The target is the transcription elongation factor GreA from Betaproteobacteria.

Target sequence: MEGKLSAAQIIDPTQLDAGGKVVFGATVDLEDENSGDAVTYQIVGEDEADLKQGLINVSSPIARALIGKEEGDTAEVQAPGGVRRYEVVAVRYI

Starting nanobody, numbered sequentially along the chain: QVQLVESGGGLVQPGGSLRLSCAASGSVYSVRLFGWYRQAPGEQRESVASMIGNGKTNYADSVKGRFTISRDNAKNTVALQMNSLKPEDTAVYYCHAIEFRFGPADNYWGQGTQVTVSS

Predicted complex (target, then binder):
């Protein structure tokens, strides 16, 4: 055991630095490298998904490609029109 | 509110080098990405190189090892050093920036500068 940490604070906001990682609930600012357009998605549960509002289902191909990425990483997503590439520009929580 | 002006394009022989420069002006504090795209006639525009706010860079596979993006924050300029140029690098090169603010992000593009690699 690396010490006797209170369980409550392990998960806290200093993950704005560790919050460079994309997880469930994160808001991710992206560049679509196919078009150069900025795109922002929030990763949400299935019942909350609404692509027109930028809310993507955590189980979707794009969300799965983004989970675990950090700022500066790229993600590739297979789509009907071919592979789409996104650069993770920023990761935010709320 | 961000204006981008490219310079440095021209004609060069295969194997040669060019340095493109992009001067950024206006409210640049919210710019989170600077990049270079290129487009050959009849082709789709493609990403060449990018740099985000923390300095991390990305390059297209076709230019990796030959091109280098850099930024001079004091002058608000972004450069693309292009070495070992090939005829396939012939294109109009565009400076690109993305600003993330409250509300929708904004994309900015320069007017483009022609690079021609030919014997």
């Amino acid at each position: 055991m690396e010490g006797k940490l209170s369980a409550a604070q392990i998960i806290d906001p200093t993950q704005l630095d560790a919050g460079g990682k994309v997880v469930f609930g994160a808001t991710v600012d992206l560049e679509d490298e196919n078009s150069g357009d900025a795109v922002t998605y929030q990763i949400v549960g299935e019942d909350e998904a609404d692509l027109k509002q930028g809310l993507i289902n955590v189980s979707s191909p794009i969300a799965r490609a983004l989970i675990g990425k950090e700022e500066g990483d790229t993600a590739e997503v297979q789509a009907p029109g071919g592979v789409r590439r996104y650069e993770v520009v920023a990761v935010r929580y709320i | 509110q961000v204006q981008l002006v490219e310079s440095g394009g021209g004609l060069v022989q295969p194997g040669g080098s060019l340095r493109l420069s992009c001067a950024a002006s206006g409210s640049v504090y919210s710019v989170r990405l600077f990049g270079w795209y290129r487009q050959a006639p009849g082709e789709q525009r493609e990403s060449v190189a990018s740099m985000i706010g923390n300095g991390k860079t990305n390059y297209a596979d076709s230019v990796k090892g030959r091109f280098t993006i850099s930024r001079d924050n004091a002058k608000n300029t972004v450069a693309l050093q292009m070495n070992s140029l090939k005829p396939e690098d012939t294109a109009v090169y565009y400076c690109h920036a993305i600003e993330f603010r409250f509300g929708p992000a904004d994309n900015y593009w320069g007017q483009g500068t022609q690079v021609t690699v030919s014997s």

All structures and changes in binding described here are computed predictions, not measurements.

## Candidate 1: I52P

I52, in the binder's CDR2, rests against the target's E71 and V89. What binding outcome is expected for I52P relative to the reference, meaning the best design so far?

Prediction: Likely impaired, so the starting design remains the reference. The candidate cannot be placed reliably on the target. Proline may distort the backbone as well as remove isoleucine's nonpolar contact.

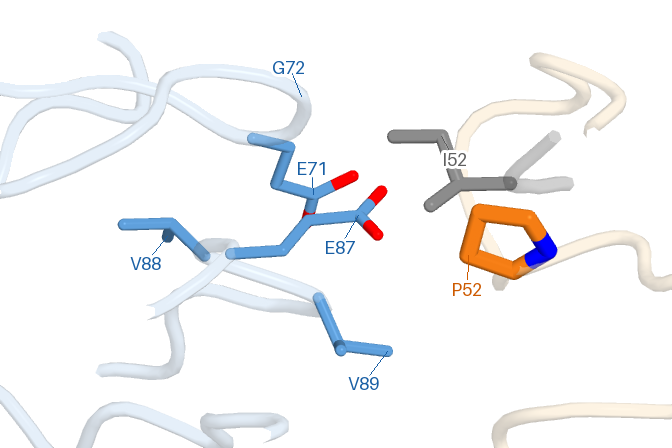
I52P near target E71, E87 and V89, with the old side chain in gray, the new one in orange and target residues in blue. Only one of the repeated predictions is pictured each time, with dashes for its possible hydrogen bonds; the discussion ignores those that don't recur across predictions.

## Candidate 2: K56Q

The binder's K56, in CDR2, lies against target G72 and forms a salt bridge with D73. Could K56Q weaken the interaction?

Prediction: Yes, it is expected to weaken it, and K56 stays. No dependable pose emerges, but neutral glutamine plausibly gives up lysine's attraction to this acidic patch.

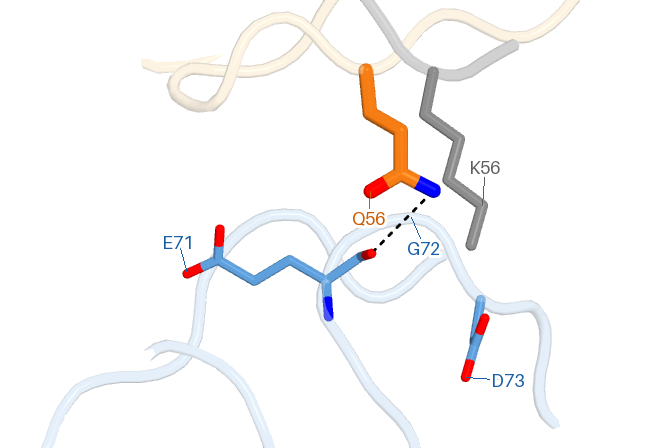
K56Q beside target E71, G72 and D73.

## Candidate 3: L33K

In CDR1, the binder's L33 touches target E31 and V89. Would L33K help or hurt the interaction?

Prediction: Neither, really, so the reference is unchanged. K33 forms salt bridges with target E31 and E87, and the modelled pose shifts. Binder R32 pairs with target D29 but also nears the positive target R92, while binder Y37 and S50 lose their hydrogen bonds to E31 and E87. The gains and losses appear to cancel.

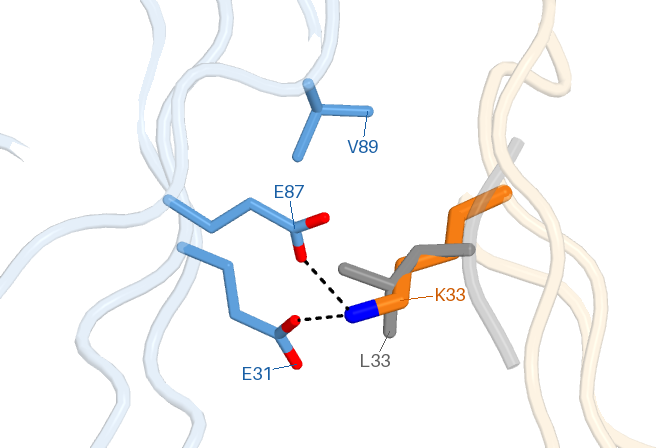
L33K with target E31, E87 and V89.

## Candidate 4: S50N

The binder's S50, in CDR2, makes a hydrogen bond to target E87. Does S50N push the predicted affinity up or down?

Prediction: Neither direction, it seems, and serine is retained. N50 bonds to the same glutamate, which suggests that either small polar side chain can do this job.

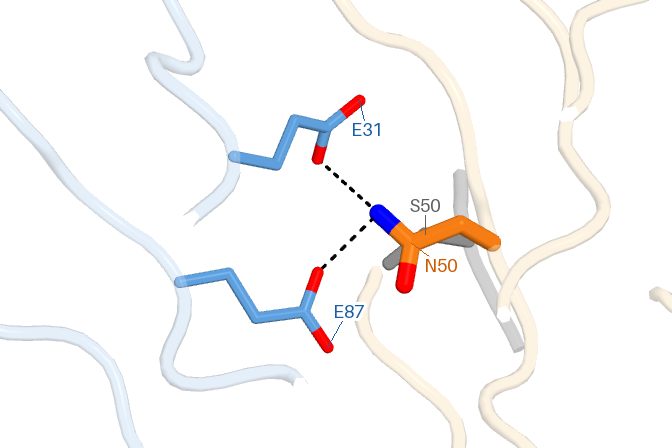
S50N near target E31 and E87.

## Candidate 5: I98H

I98, in the binder's CDR3, sits against target E31 and A38. In the computational model, does I98H tighten or loosen the complex?

Prediction: Neither; modelled binding is about the same, and the mutation is set aside. H98 keeps the A38 contact and exchanges the one with E31 for a hydrogen bond to the backbone of target G36. The binder shifts, gaining hydrogen bonds to target E71 and T40 while losing others to E87 and G72, apparently an even trade.

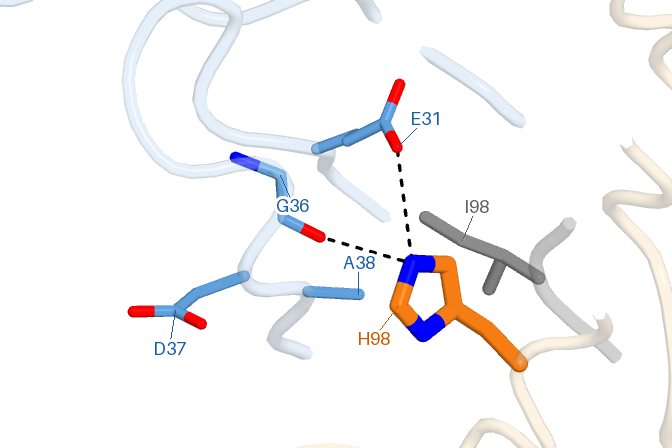
I98H among target E31, G36, D37 and A38.

## Candidate 6: F100M

The binder's F100, in CDR3, covers target D29, A38 and V89. How is F100M expected to bind relative to the reference?

Prediction: Likely comparably, so F100 stays. M100 still reaches D29 and V89, though not A38, and binder N107 loses touch with target D37. Methionine seems to supply enough nonpolar surface to stand in for the ring.

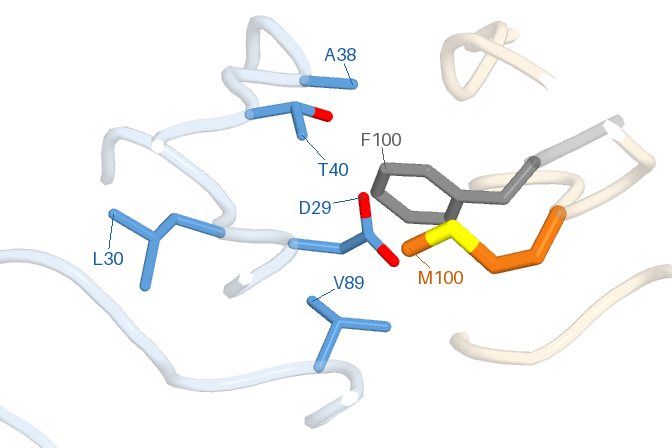
F100M with target D29, A38, T40 and V89.

## Candidate 7: I98L

The binder's I98 contacts target E31 and A38 with a side chain that branches next to the backbone. Could I98L, which moves the branch outward, weaken the interaction?

Prediction: Unlikely; it is predicted to strengthen it, and I98L enters the reference. L98 keeps both contacts and adds target D37. Elsewhere, binder N58 settles against target E87, while binder N107 no longer packs against D37. Leucine is the same size as isoleucine, so the gain probably comes from shape.

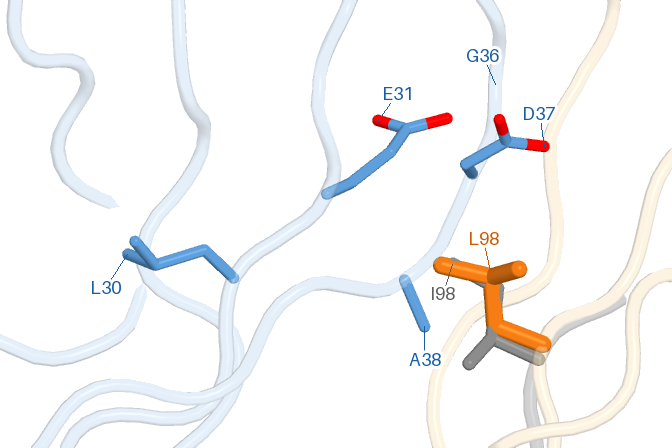
I98L among target E31, G36, D37 and A38.

## Candidate 8: S50A

The hydroxyl of binder S50 bonds to target E87. Would S50A help or hurt the interaction?

Prediction: Hurt, in the model, so S50 is kept. Alanine only grazes E87. Binder Y37 gains a hydrogen bond to the backbone of target G36, but binder R45 loses one to that of target S35. The likeliest cost is the missing bond to E87, which both serine and asparagine provide.

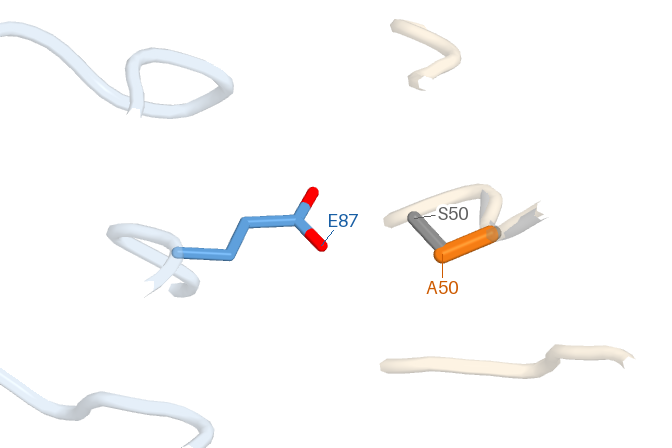
S50A beside target E87, with the old binder laid onto the new pose.

## Candidate 9: P104S

P104, in the binder's CDR3, has no lasting contact with the target. Does P104S move the predicted affinity up or down?

Prediction: Up, and the reference becomes I98L+P104S. Serine makes no lasting contact either, so the contacts do not explain the gain. Releasing proline's backbone constraint might let the loop settle more comfortably.

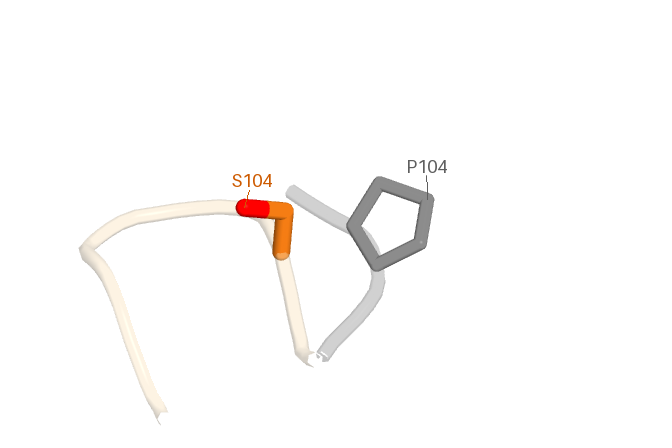
P104S, with no target residue close enough to be drawn.

## Candidate 10: S50R

Binder S50 still holds its hydrogen bond to the acidic target residue E87. In the model, does S50R tighten or loosen the complex?

Prediction: It loosens the modelled complex greatly and is dropped. R50 forms salt bridges with target E31, E33 and E87, but binder H96 loses its hold on E31 and binder W109 leaves target G36. The long side chain probably disrupts neighboring contacts that are worth more than the new charge pairs.

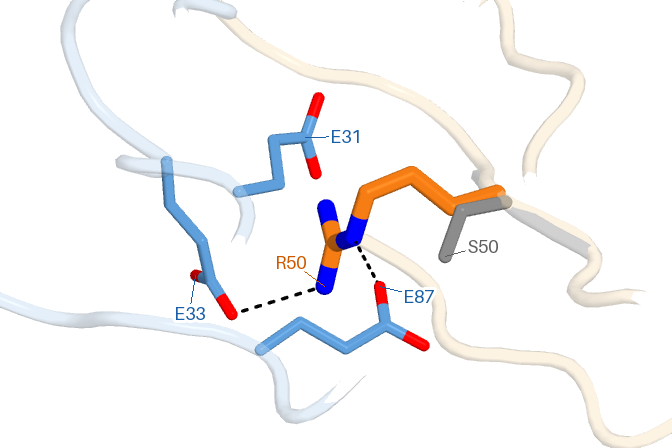
S50R with target E31, E33 and E87.

## Candidate 11: I52R

The binder's I52 touches both acidic E71 and nonpolar V89 on the target. What binding outcome is expected for I52R?

Prediction: Likely severely impaired relative to the reference, which keeps I52. There is no trustworthy pose to inspect. Since proline also fares poorly, the site may need the shape and nonpolar bulk of isoleucine, even with a negative charge nearby.

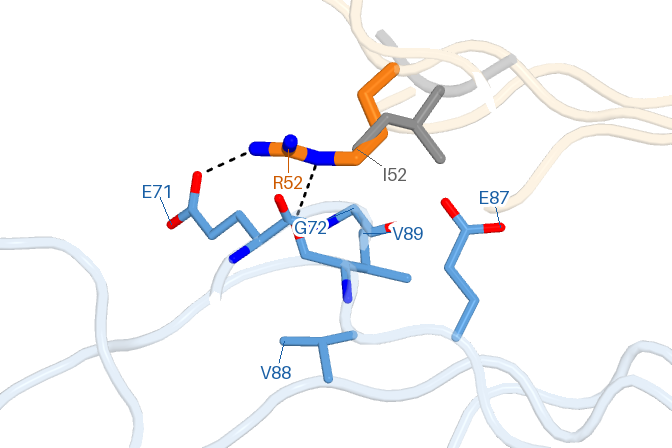
I52R near target E71, G72, E87 and V89.

## Candidate 12: N54H

N54, in the binder's CDR2, only brushes target E71. Could N54H weaken the interaction?

Prediction: Yes, weaker binding is predicted, and N54 stays. Histidine makes similarly faint contact with E71, and binder K56 now leans on that residue too. These small changes offer no clear explanation for the loss.

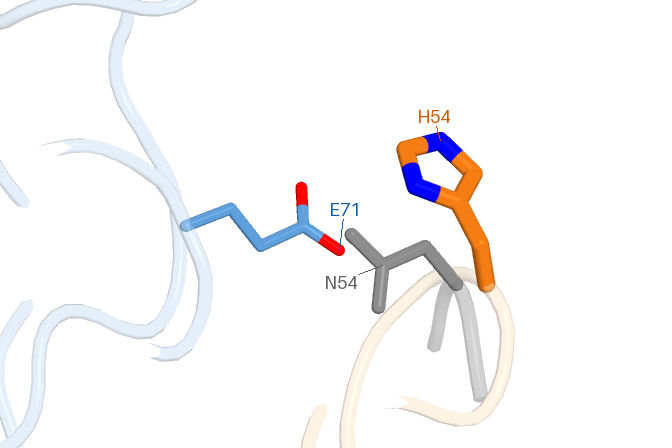
N54H beside target E71.

## Candidate 13: K56Y

In the current reference, binder K56 rests on target G72 and makes a hydrogen bond to the backbone of E71. Would K56Y help or hurt the interaction?

Prediction: It is expected to hurt, so lysine remains. Y56 keeps the G72 contact but loses the hydrogen bond. Tyrosine and glutamine both remove a positive charge near target E71 and D73, which may be their shared drawback.

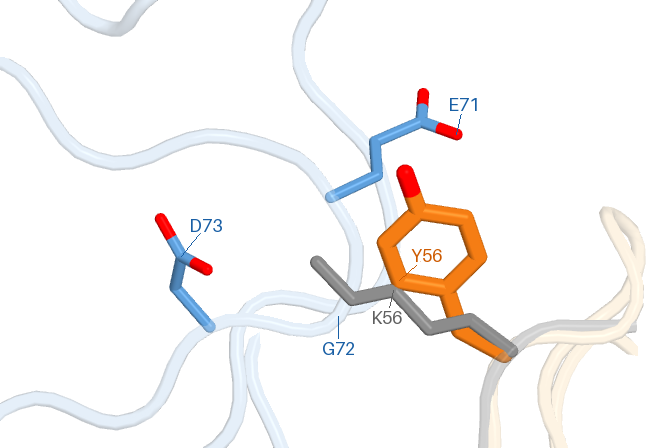
K56Y with target E71, G72 and D73.

## Candidate 14: L98W

Binder L98 lies against target E31 and A38 in the current reference. Does L98W push the predicted affinity up or down?

Prediction: Down, by a wide margin, and leucine is retained. The model finds no convincing arrangement for the complex. Tryptophan's double ring is probably too large for the space that leucine fills.

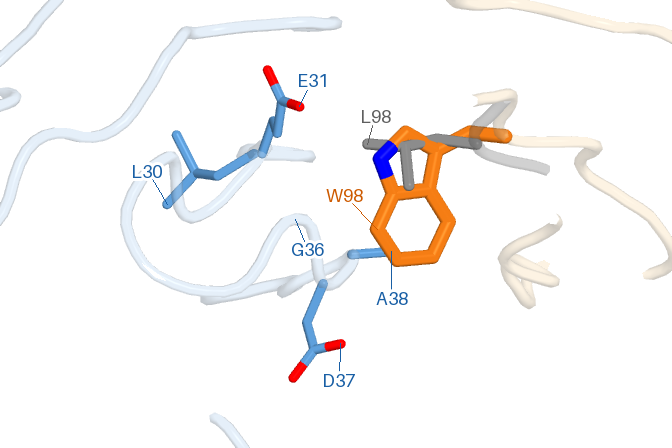
L98W laid onto the earlier design's pose, near target E31, G36, D37 and A38.

## Candidate 15: H96G

The binder's H96, in CDR3, nestles against target E31 and G36, with hydrogen bonds to E31 and to the G36 backbone. In the model, does H96G tighten or loosen the complex?

Prediction: It loosens the modelled complex sharply, so H96 stays. Glycine keeps no stable contact with the target. Removing the ring probably leaves a gap and unpaired polar groups, for which a new contact between binder A105 and target A38 seems little compensation.

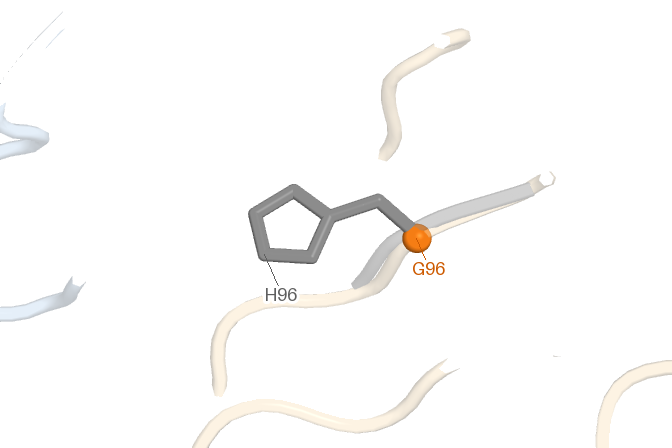
H96G, with the old binder laid onto the new pose and no target residue close enough to be drawn.

## Candidate 16: N107A

N107, in the binder's CDR3, makes hydrogen bonds to target D37 and the backbone of G36. What binding outcome is expected for N107A?

Prediction: Likely improved, and the reference becomes I98L+P104S+N107A. A107 only skims G36 and D37, and binder H96 loses its hydrogen bond to target E31, so the contacts do not account for the gain. Perhaps asparagine's bonds fail to repay the cost of shedding water.

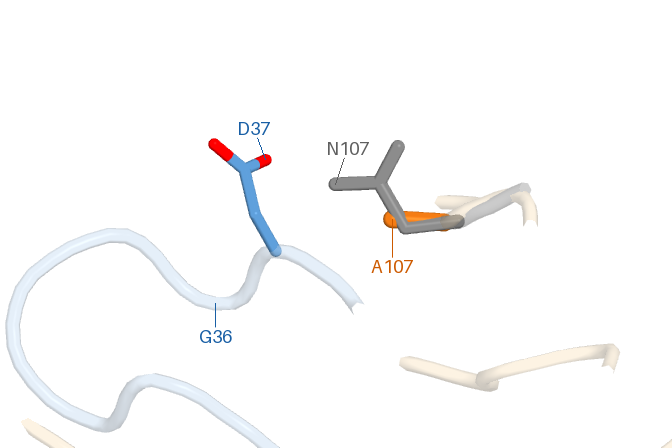
N107A beside target G36 and D37.

## Candidate 17: L98R

Binder L98 now touches target E31, D37 and A38. Could L98R weaken the interaction?

Prediction: Yes, it is predicted to weaken it greatly, and the reference stands. R98 forms a salt bridge with E31, bonds to the target G36 backbone and touches A38. Binder H96 regains its bond to E31 but loses the one to G36, and binder L33 and Y37 stop packing against E31. Despite some added contacts elsewhere, arginine seems to disturb the close fit around this glutamate.

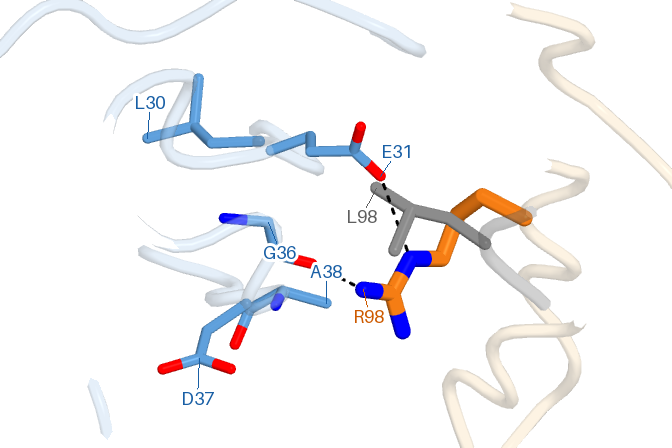
L98R among target E31, G36, D37 and A38.

## Candidate 18: L98H

The reference again offers binder L98 to target E31, D37 and A38. Would L98H help or hurt the interaction?

Prediction: Hurt, and badly in the model, so L98 is kept. H98 touches E31 and A38 and bonds to the target G36 backbone, but misses D37. Binder H96 no longer rests on E31, although binder A105 reaches A38. The flat polar ring probably fits less well than leucine. Histidine's neutral result in candidate 5 is a different comparison, made against isoleucine and without P104S+N107A.

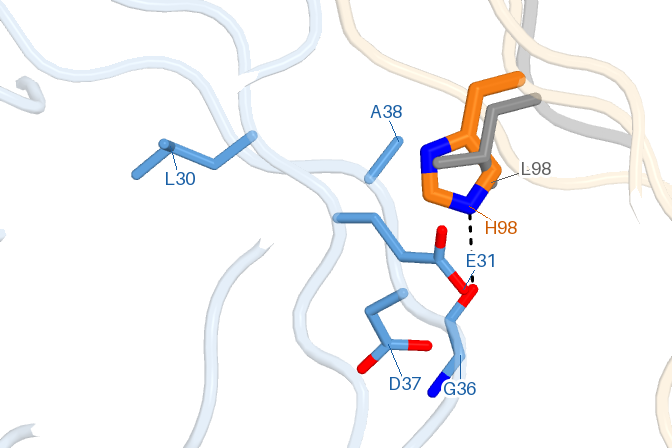
L98H among target E31, G36, D37 and A38.

## The final design

The best design is I98L+P104S+N107A. It is predicted to bind far better than the starting nanobody, and its interface is modelled with confidence.

Final sequence: QVQLVESGGGLVQPGGSLRLSCAASGSVYSVRLFGWYRQAPGEQRESVASMIGNGKTNYADSVKGRFTISRDNAKNTVALQMNSLKPEDTAVYYCHALEFRFGSADAYWGQGTQVTVSS

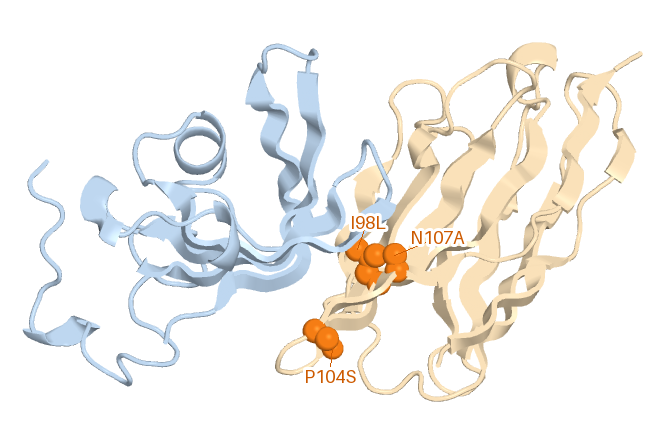
The whole final complex, with the target in pale blue, the binder in pale orange and the side chains of I98L+P104S+N107A as orange spheres.

## What this target wants from a binder

The site on GreA is acidic and made mostly of strands, yet the predictions favor close fit over added positive charge. Binder L33, Y37, H96 and L98 gather around target E31. Histidine is strongly preferred to glycine at binder position 96, and leucine is the best residue tried at 98, ahead of isoleucine and far ahead of tryptophan, arginine and histidine. At 100, either phenylalanine or methionine serves to cover target D29 and V89. Framework residues R45 and W109 meet target S35 and G36, though their importance is untested, as is that of Y37.

In the binder's CDR2, the predictions favor a small hydrogen bond donor at 50, serine or asparagine, which joins N58 in engaging target E87. They also favor keeping nonpolar isoleucine at 52, asparagine at 54 and positively charged lysine at 56, near target D73. In CDR3, serine is preferred to proline at 104 and alanine to asparagine at 107, although neither makes substantial contact.

The changes to avoid, on these predictions, are proline at 52, stripping the polar group from 50 or 96, removing the charge at 56, and putting arginine at 50, 52 or 98. New salt bridges bring no predicted gain in any candidate that forms them, probably because each displaces contacts already in place.